# Fitting a minibinder to a GreA/GreB protein

The surface covered by our binder had two parts: a helical stretch, with leucines set among charged side chains, and a neighbouring region of strands and loops. It belonged to a transcription elongation factor GreA/GreB C-terminal domain-containing protein from Actinomycetes.

The target sequence: MSERQTPDADTKRRVVDALTERVREELAATQAKVDSEQAASELDPEDVVRADDQSQADDAGDLKPLLERSASRQQEILDAIEALDFSETDTARPGAVIGFDGDRYVLGVVADAFEVDGITYEGIAPDAPVAAAVDGLSAGDSFPIGTRTVRLDFVI

The starting binder, 68 residues long: MSREEKIKEIIELQEKIVKLLKRLKRMYEKNDGGKNMLPYPKKEVENVLEDIEIAILEIKQLIEELKQ

Folding the sequences together gives this model.
């Protein structure tokens, strides 16, 4: 597939929907595990045996607090998605889908690579240096990445 | 949860760990290589490492339950 084909508005909508659905599914799965750990803890007389804790490095694997942090991170990502403006834009800003170096990104959200219509997208965290470097730029503009100068292929 | 369900969950957790390790490998490659992207923030790498740790602890817990 040509790397130069610009996604259209329908594609952007599908990208946002896929990202949102993925995060919601991950959160639901993690929350179910938190709920399962909570239920077991409330009825398990061994709760006292495992409770005293940071002093046992192997029990630093207190699973419930770790699952709760993971769920909290996933909720923060979902909240960020819901707060972003995904309307079409000619300038890079949080909520834009942008391309450079033949790759595609959703600007302003943490996301591992995912595919839509066989094409890979990845999130650019809002605090990543590249997010600041592209802010306000348009297709055809250049910006630094490390020691390189890179051209912004598209913004939508 | 049945013995069979616990074994299935362990398999799924192993698959999740493989996916997280692949993500971690990509993150290190981009952070160290300086090729196409600026480095991932340190916090993002730490969060992936924590998710791997969670999955490992879940497997450990399931194995202990199977021993009983």

All the structures and outcomes here were predicted by computation, and none was checked by experiment.

The binder's first helix faced the target's Asp112, its connecting loop lay near the target's Glu122 and Pro129, and its second helix ran along the helical stretch. Each variant was compared with its parent, the best design up to that point.

## Lysine in place of Arg23, tyrosine in place of Arg26, aspartate in place of Glu50

This variant ranked far lower. On the first helix, Lys23 kept a salt bridge to the target's Asp112, but Tyr26 made no lasting contact. On the second, the shorter Asp50 paired with the target's Arg69 but no longer Arg73. Poorer charge pairing may have contributed, and the parent stayed.

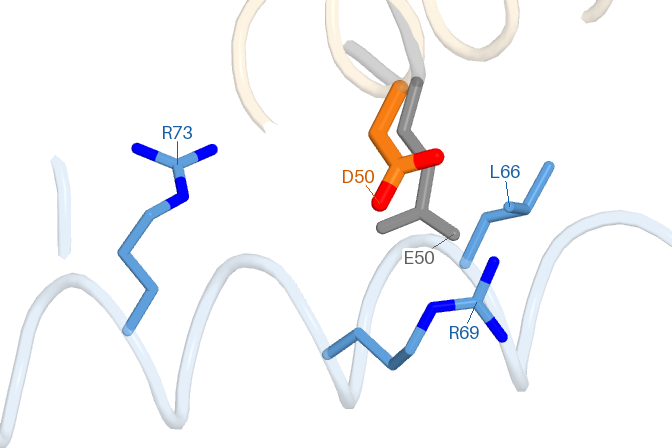
Aspartate in place of Glu50 near the target's Leu66, Arg69 and Arg73, with the old side chain gray, the new one orange and target residues blue. In every panel, a dashed line is a polar contact in that particular model; the text goes by what most predictions agree on, which may be fewer bonds.

## Arginine in place of Lys30

Computed binding held level. Lys30, on the first helix, had only grazed the target's Tyr105, whereas arginine formed a salt bridge with its Glu122. The added pair brought no evident benefit, and the mutation was dropped.

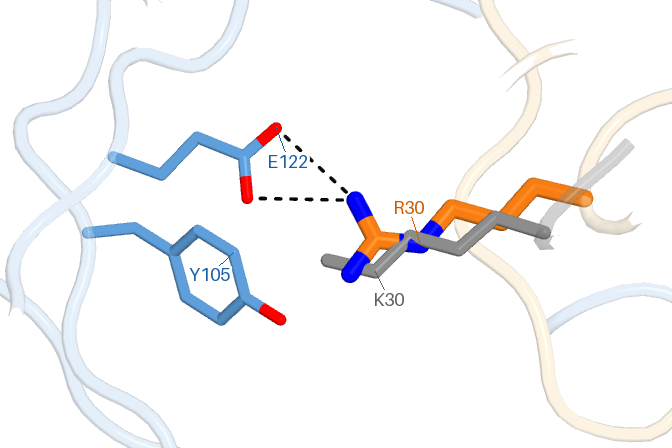
Arginine in place of Lys30, beside the target's Tyr105 and Glu122.

## Asparagine in place of Met37

The variant ranked alongside the parent, which stayed. In the loop, methionine had brushed the target's Ile145; asparagine rested against its Ala133 and Pro144 and hydrogen-bonded to the latter's backbone. Perhaps the cost of stripping water from the amide offset that bond.

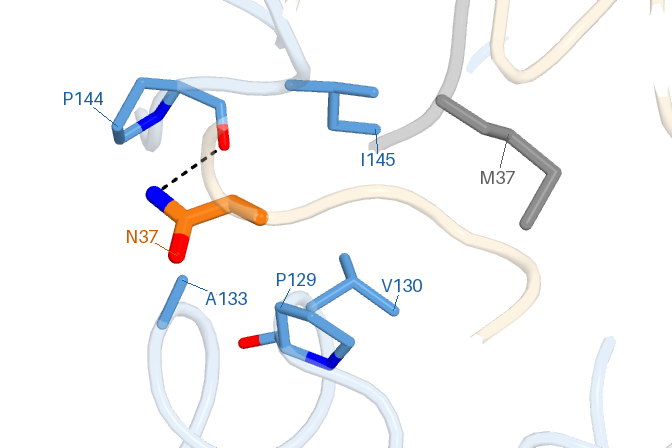
Asparagine in place of Met37 near the target's Ala133, Pro144 and Ile145, with the old binder overlaid on the new pose.

## Tyrosine in place of Glu44, glutamate in place of Asn47, histidine in place of Glu50

These second-helix mutations brought a large predicted loss and were discarded. Tyr44 added contacts with the target's Ala125 and Asp127, and Glu47 paired with its Arg69. But His50 gave up salt bridges to the target's Arg69 and Arg73, which may have outweighed the additions.

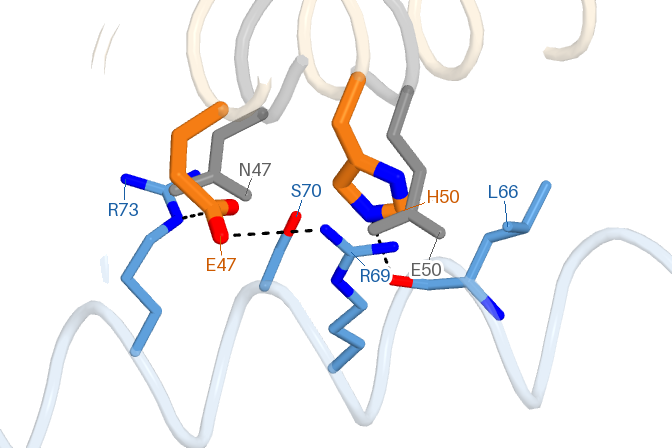
Histidine in place of Glu50 and glutamate in place of Asn47, near the target's Arg69 and Arg73.

## Phenylalanine in place of Pro39

Computed binding went up, and this variant became the parent. The loop proline had scarcely reached the target's Pro129. Phenylalanine nestled among the target's Phe100, Tyr105, Val130 and Ile145, while the binder's Leu38 gained a backbone hydrogen bond with Val130. The ring probably helped by burying this hydrophobic patch.

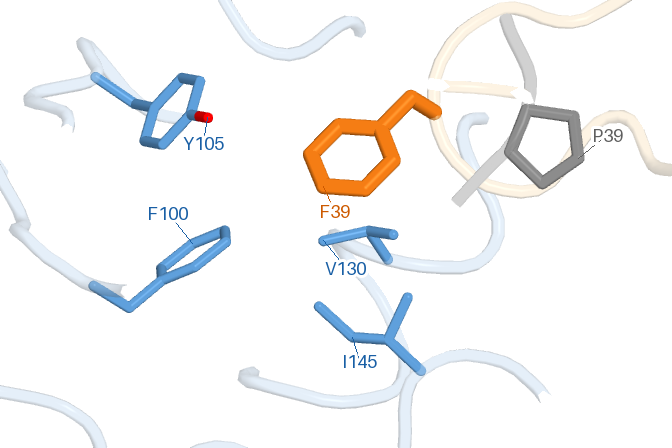
Phenylalanine in place of Pro39, among the target's Phe100, Tyr105, Val130 and Ile145.

## Tryptophan in place of Asn47, methionine in place of Glu53, lysine in place of Gln61

The ranking hardly moved, so none was kept. Along the second helix, Trp47 added contact with the target's Val110, Met53 stayed peripheral, and Lys61 formed a salt bridge with the target's Glu37. Possibly offsetting this, the binder's Glu50 and Asp51 lost their respective bonds to the target's Arg73 and Ser70.

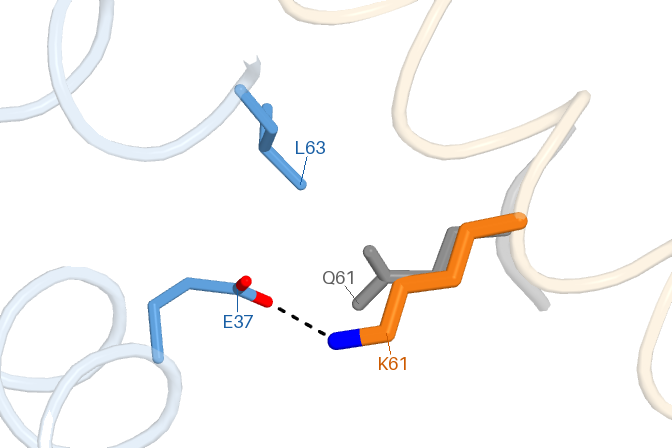
Lysine in place of Gln61, near the target's Glu37 and Leu63.

## Leucine in place of Phe39

There was neither a predicted gain nor a loss. Leucine touched the same four target residues, suggesting that the patch needed hydrophobic bulk more than an aromatic ring. Phe39 stayed.

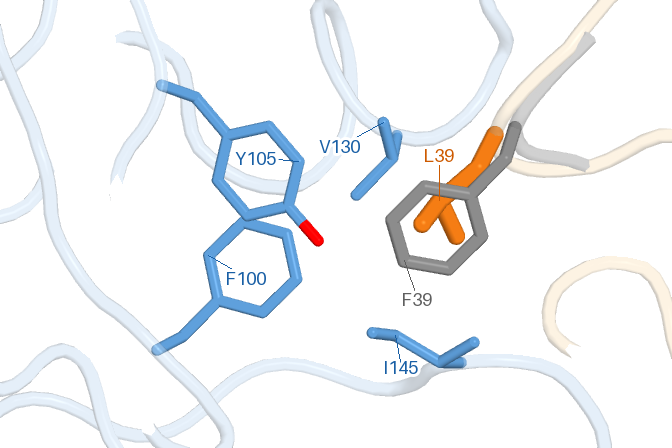
Leucine in place of Phe39, among the target's Phe100, Tyr105, Val130 and Ile145.

## Arginine in place of Lys19, proline in place of Arg23, methionine in place of Glu44

Computed binding went down sharply, and the parent stood. Arg19 found no stable partner, Met44 only skimmed the target's Val110, and binder positions 23 and 26 both lost salt bridges to the target's Asp112. Proline, lacking a backbone amide hydrogen, may also have disturbed the first helix.

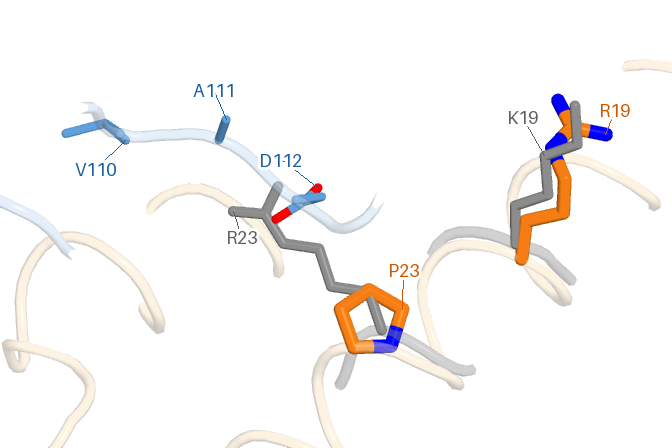
Proline in place of Arg23 and arginine in place of Lys19, near the target's Asp112.

## Valine in place of Leu57

This variant ranked about even and was set aside. Leucine had sat at the fringe of the second helix's interface. Valine settled against the target's Leu63, but the binder's Glu50 slipped off the target's Leu66, perhaps an even trade.

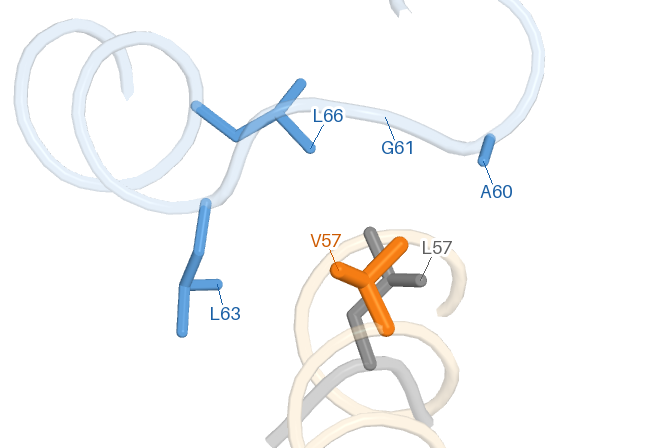
Valine in place of Leu57, near the target's Leu63 and Leu66.

## Arginine in place of Gln61

Computed binding was essentially unchanged, and glutamine remained. Late in the second helix, a hydrogen bond to the target's Glu37 became a salt bridge. As with lysine earlier, positive charge here seemed to offer little.

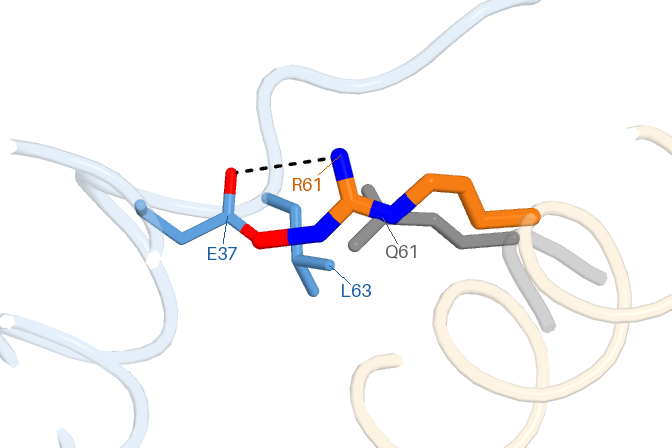
Arginine in place of Gln61, near the target's Glu37 and Leu63.

## Valine in place of Arg26, tryptophan in place of Tyr40, glutamine in place of Ile54

A large predicted loss ruled this variant out. Val26 lost salt bridges to the target's Asp112 and Glu122, and Trp40 lost the loop's hydrogen bond to that same glutamate. Isoleucine had lain against the target's Leu66 and Leu67, while polar Gln54 held only Leu67. Any of these could have mattered.

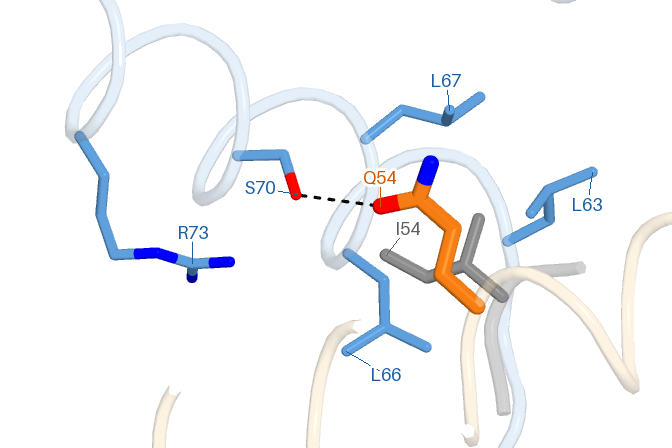
Glutamine in place of Ile54, near the target's Leu66 and Leu67.

## Histidine in place of Arg23

The variant roughly tied with the parent, which was retained. Histidine still leaned on the target's Asp112, with a hydrogen bond replacing the salt bridge. Arginine's charge here was apparently dispensable.

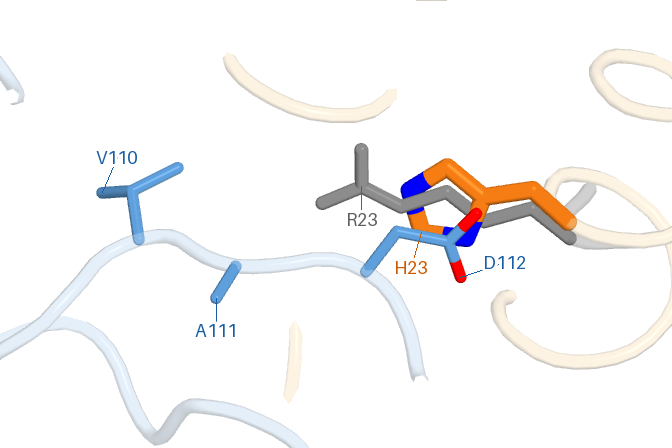
Histidine in place of Arg23, beside the target's Asp112.

## Histidine in place of Pro41, glutamine in place of Asn47, tyrosine in place of Glu58

This combination ranked far lower and was dropped. In the loop, His41 lost touch with the target's Ala128, and Leu38 with its Pro129. Gln47 stayed against the target's Arg73. Tyr58 preserved packing on the second helix but, being uncharged, gave up the salt bridge to the target's Lys33.

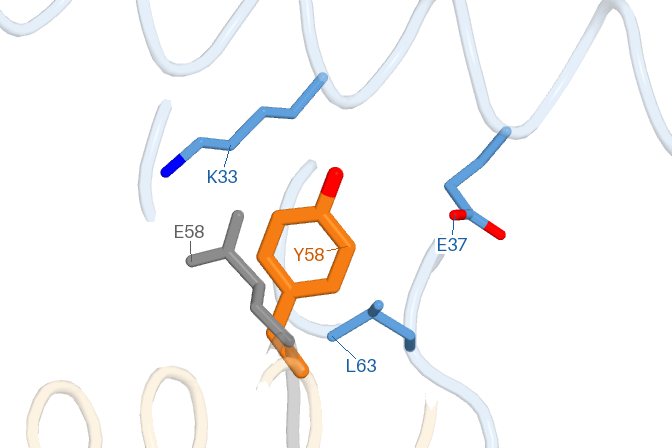
Tyrosine in place of Glu58, near the target's Lys33 and Leu63.

## Histidine in place of Pro41

Alone, this mutation left computed binding steady, and proline stayed. Histidine gained a hydrogen bond to the backbone of the target's Asp127, while the loop lost contacts with its Ala128 and Pro129. The preceding loss therefore probably involved Gln47, Tyr58 or the combination.

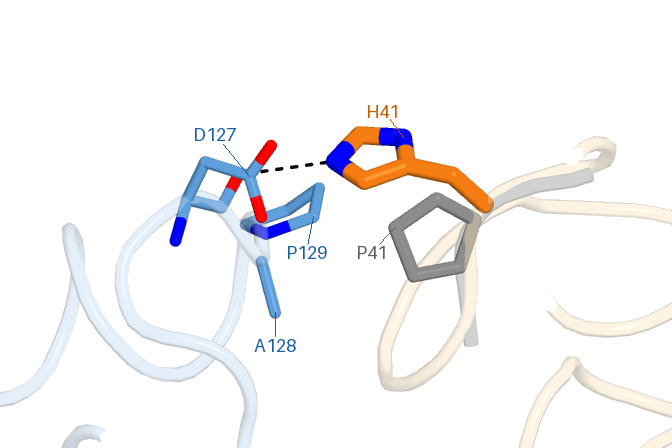
Histidine in place of Pro41, near the target's Asp127, Ala128 and Pro129.

## Methionine in place of Leu38

The ranking stayed much the same, and so the parent remained. Similar to leucine in size and hydrophobicity, methionine reproduced the loop's contacts with the target's Pro129 and Ile145 and the backbone bond to its Val130.

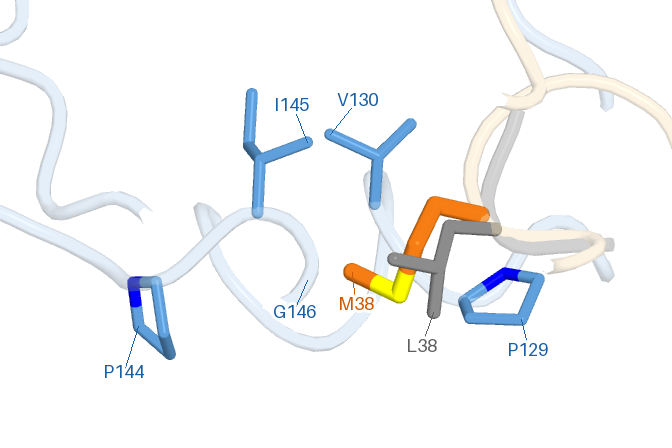
Methionine in place of Leu38, near the target's Pro129, Val130 and Ile145.

## Phenylalanine in place of Arg23, tryptophan in place of Leu38, tyrosine in place of Glu44

Together these gave a predicted gain, and all three were carried forward. Phe23 lay against the target's Asp112 without a salt bridge. Trp38 kept leucine's contacts and spread across the target's Val130, Ala133, Pro144 and Gly146. Tyr44 reached beyond the target's Val110 to its Ala125 and hydrogen-bonded to its Asp127, which also paired with the binder's Lys43.

Broader packing and one less acid near that aspartate plausibly helped. No single mutation could take the credit, however, and Tyr44 had made the same contacts in a variant that ranked far lower.

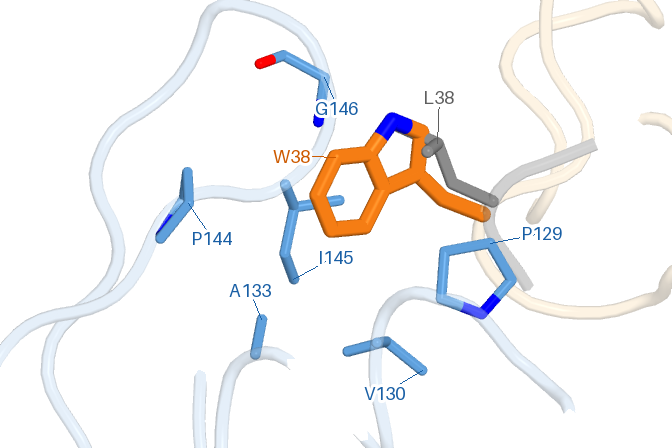
Tryptophan in place of Leu38, near the target's Pro129, Ala133, Pro144 and Ile145.

## Arginine in place of Lys43, glycine in place of Asp51, valine in place of Glu58

Computed binding went down, leaving the parent in place. Arg43 maintained the salt bridge to the target's Asp127. Gly51 lost bonds to the target's Ser70 and Arg73, and Val58 still touched its Lys33 but could not pair with the charge. Glycine may also have loosened the second helix.

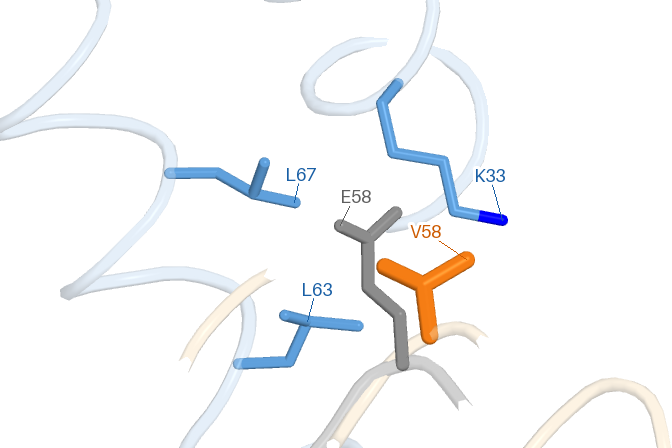
Valine in place of Glu58, near the target's Lys33, Leu63 and Leu67.

## What the target wanted from a binder

The best design carried Phe23, Trp38, Phe39 and Tyr44, and ranked far higher than the start, with a confidently predicted interface.

Its sequence: MSREEKIKEIIELQEKIVKLLKFLKRMYEKNDGGKNMWFYPKKYVENVLEDIEIAILEIKQLIEELKQ

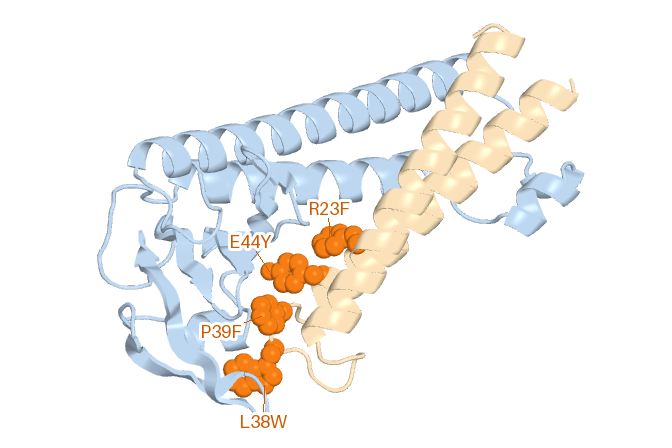
The final complex, with the target pale blue, the binder pale orange and the changed side chains as orange spheres.

The predictions most clearly favored a sizeable hydrophobic side chain at binder position 39, phenylalanine or leucine, against the target's Phe100, Tyr105, Val130 and Ile145. They also favored aromatics at binder positions 23, 38 and 44, as a set.

Around that loop, they favored keeping the binder's Arg26 opposite the target's Asp112, Tyr40 bonded to its Glu122, Ile54 against its leucines, and acids at 50, 51 and 58 facing its Arg69, Arg73 and Lys33. Those preferences were inferred from combined mutations, as was the case for avoiding proline or glycine within the helices. Extra polar bonds from binder positions 30, 37 or 61 offered no predicted gain. Overall, the predictions favored covering the hydrophobic patch while preserving most of the surrounding charge pairs.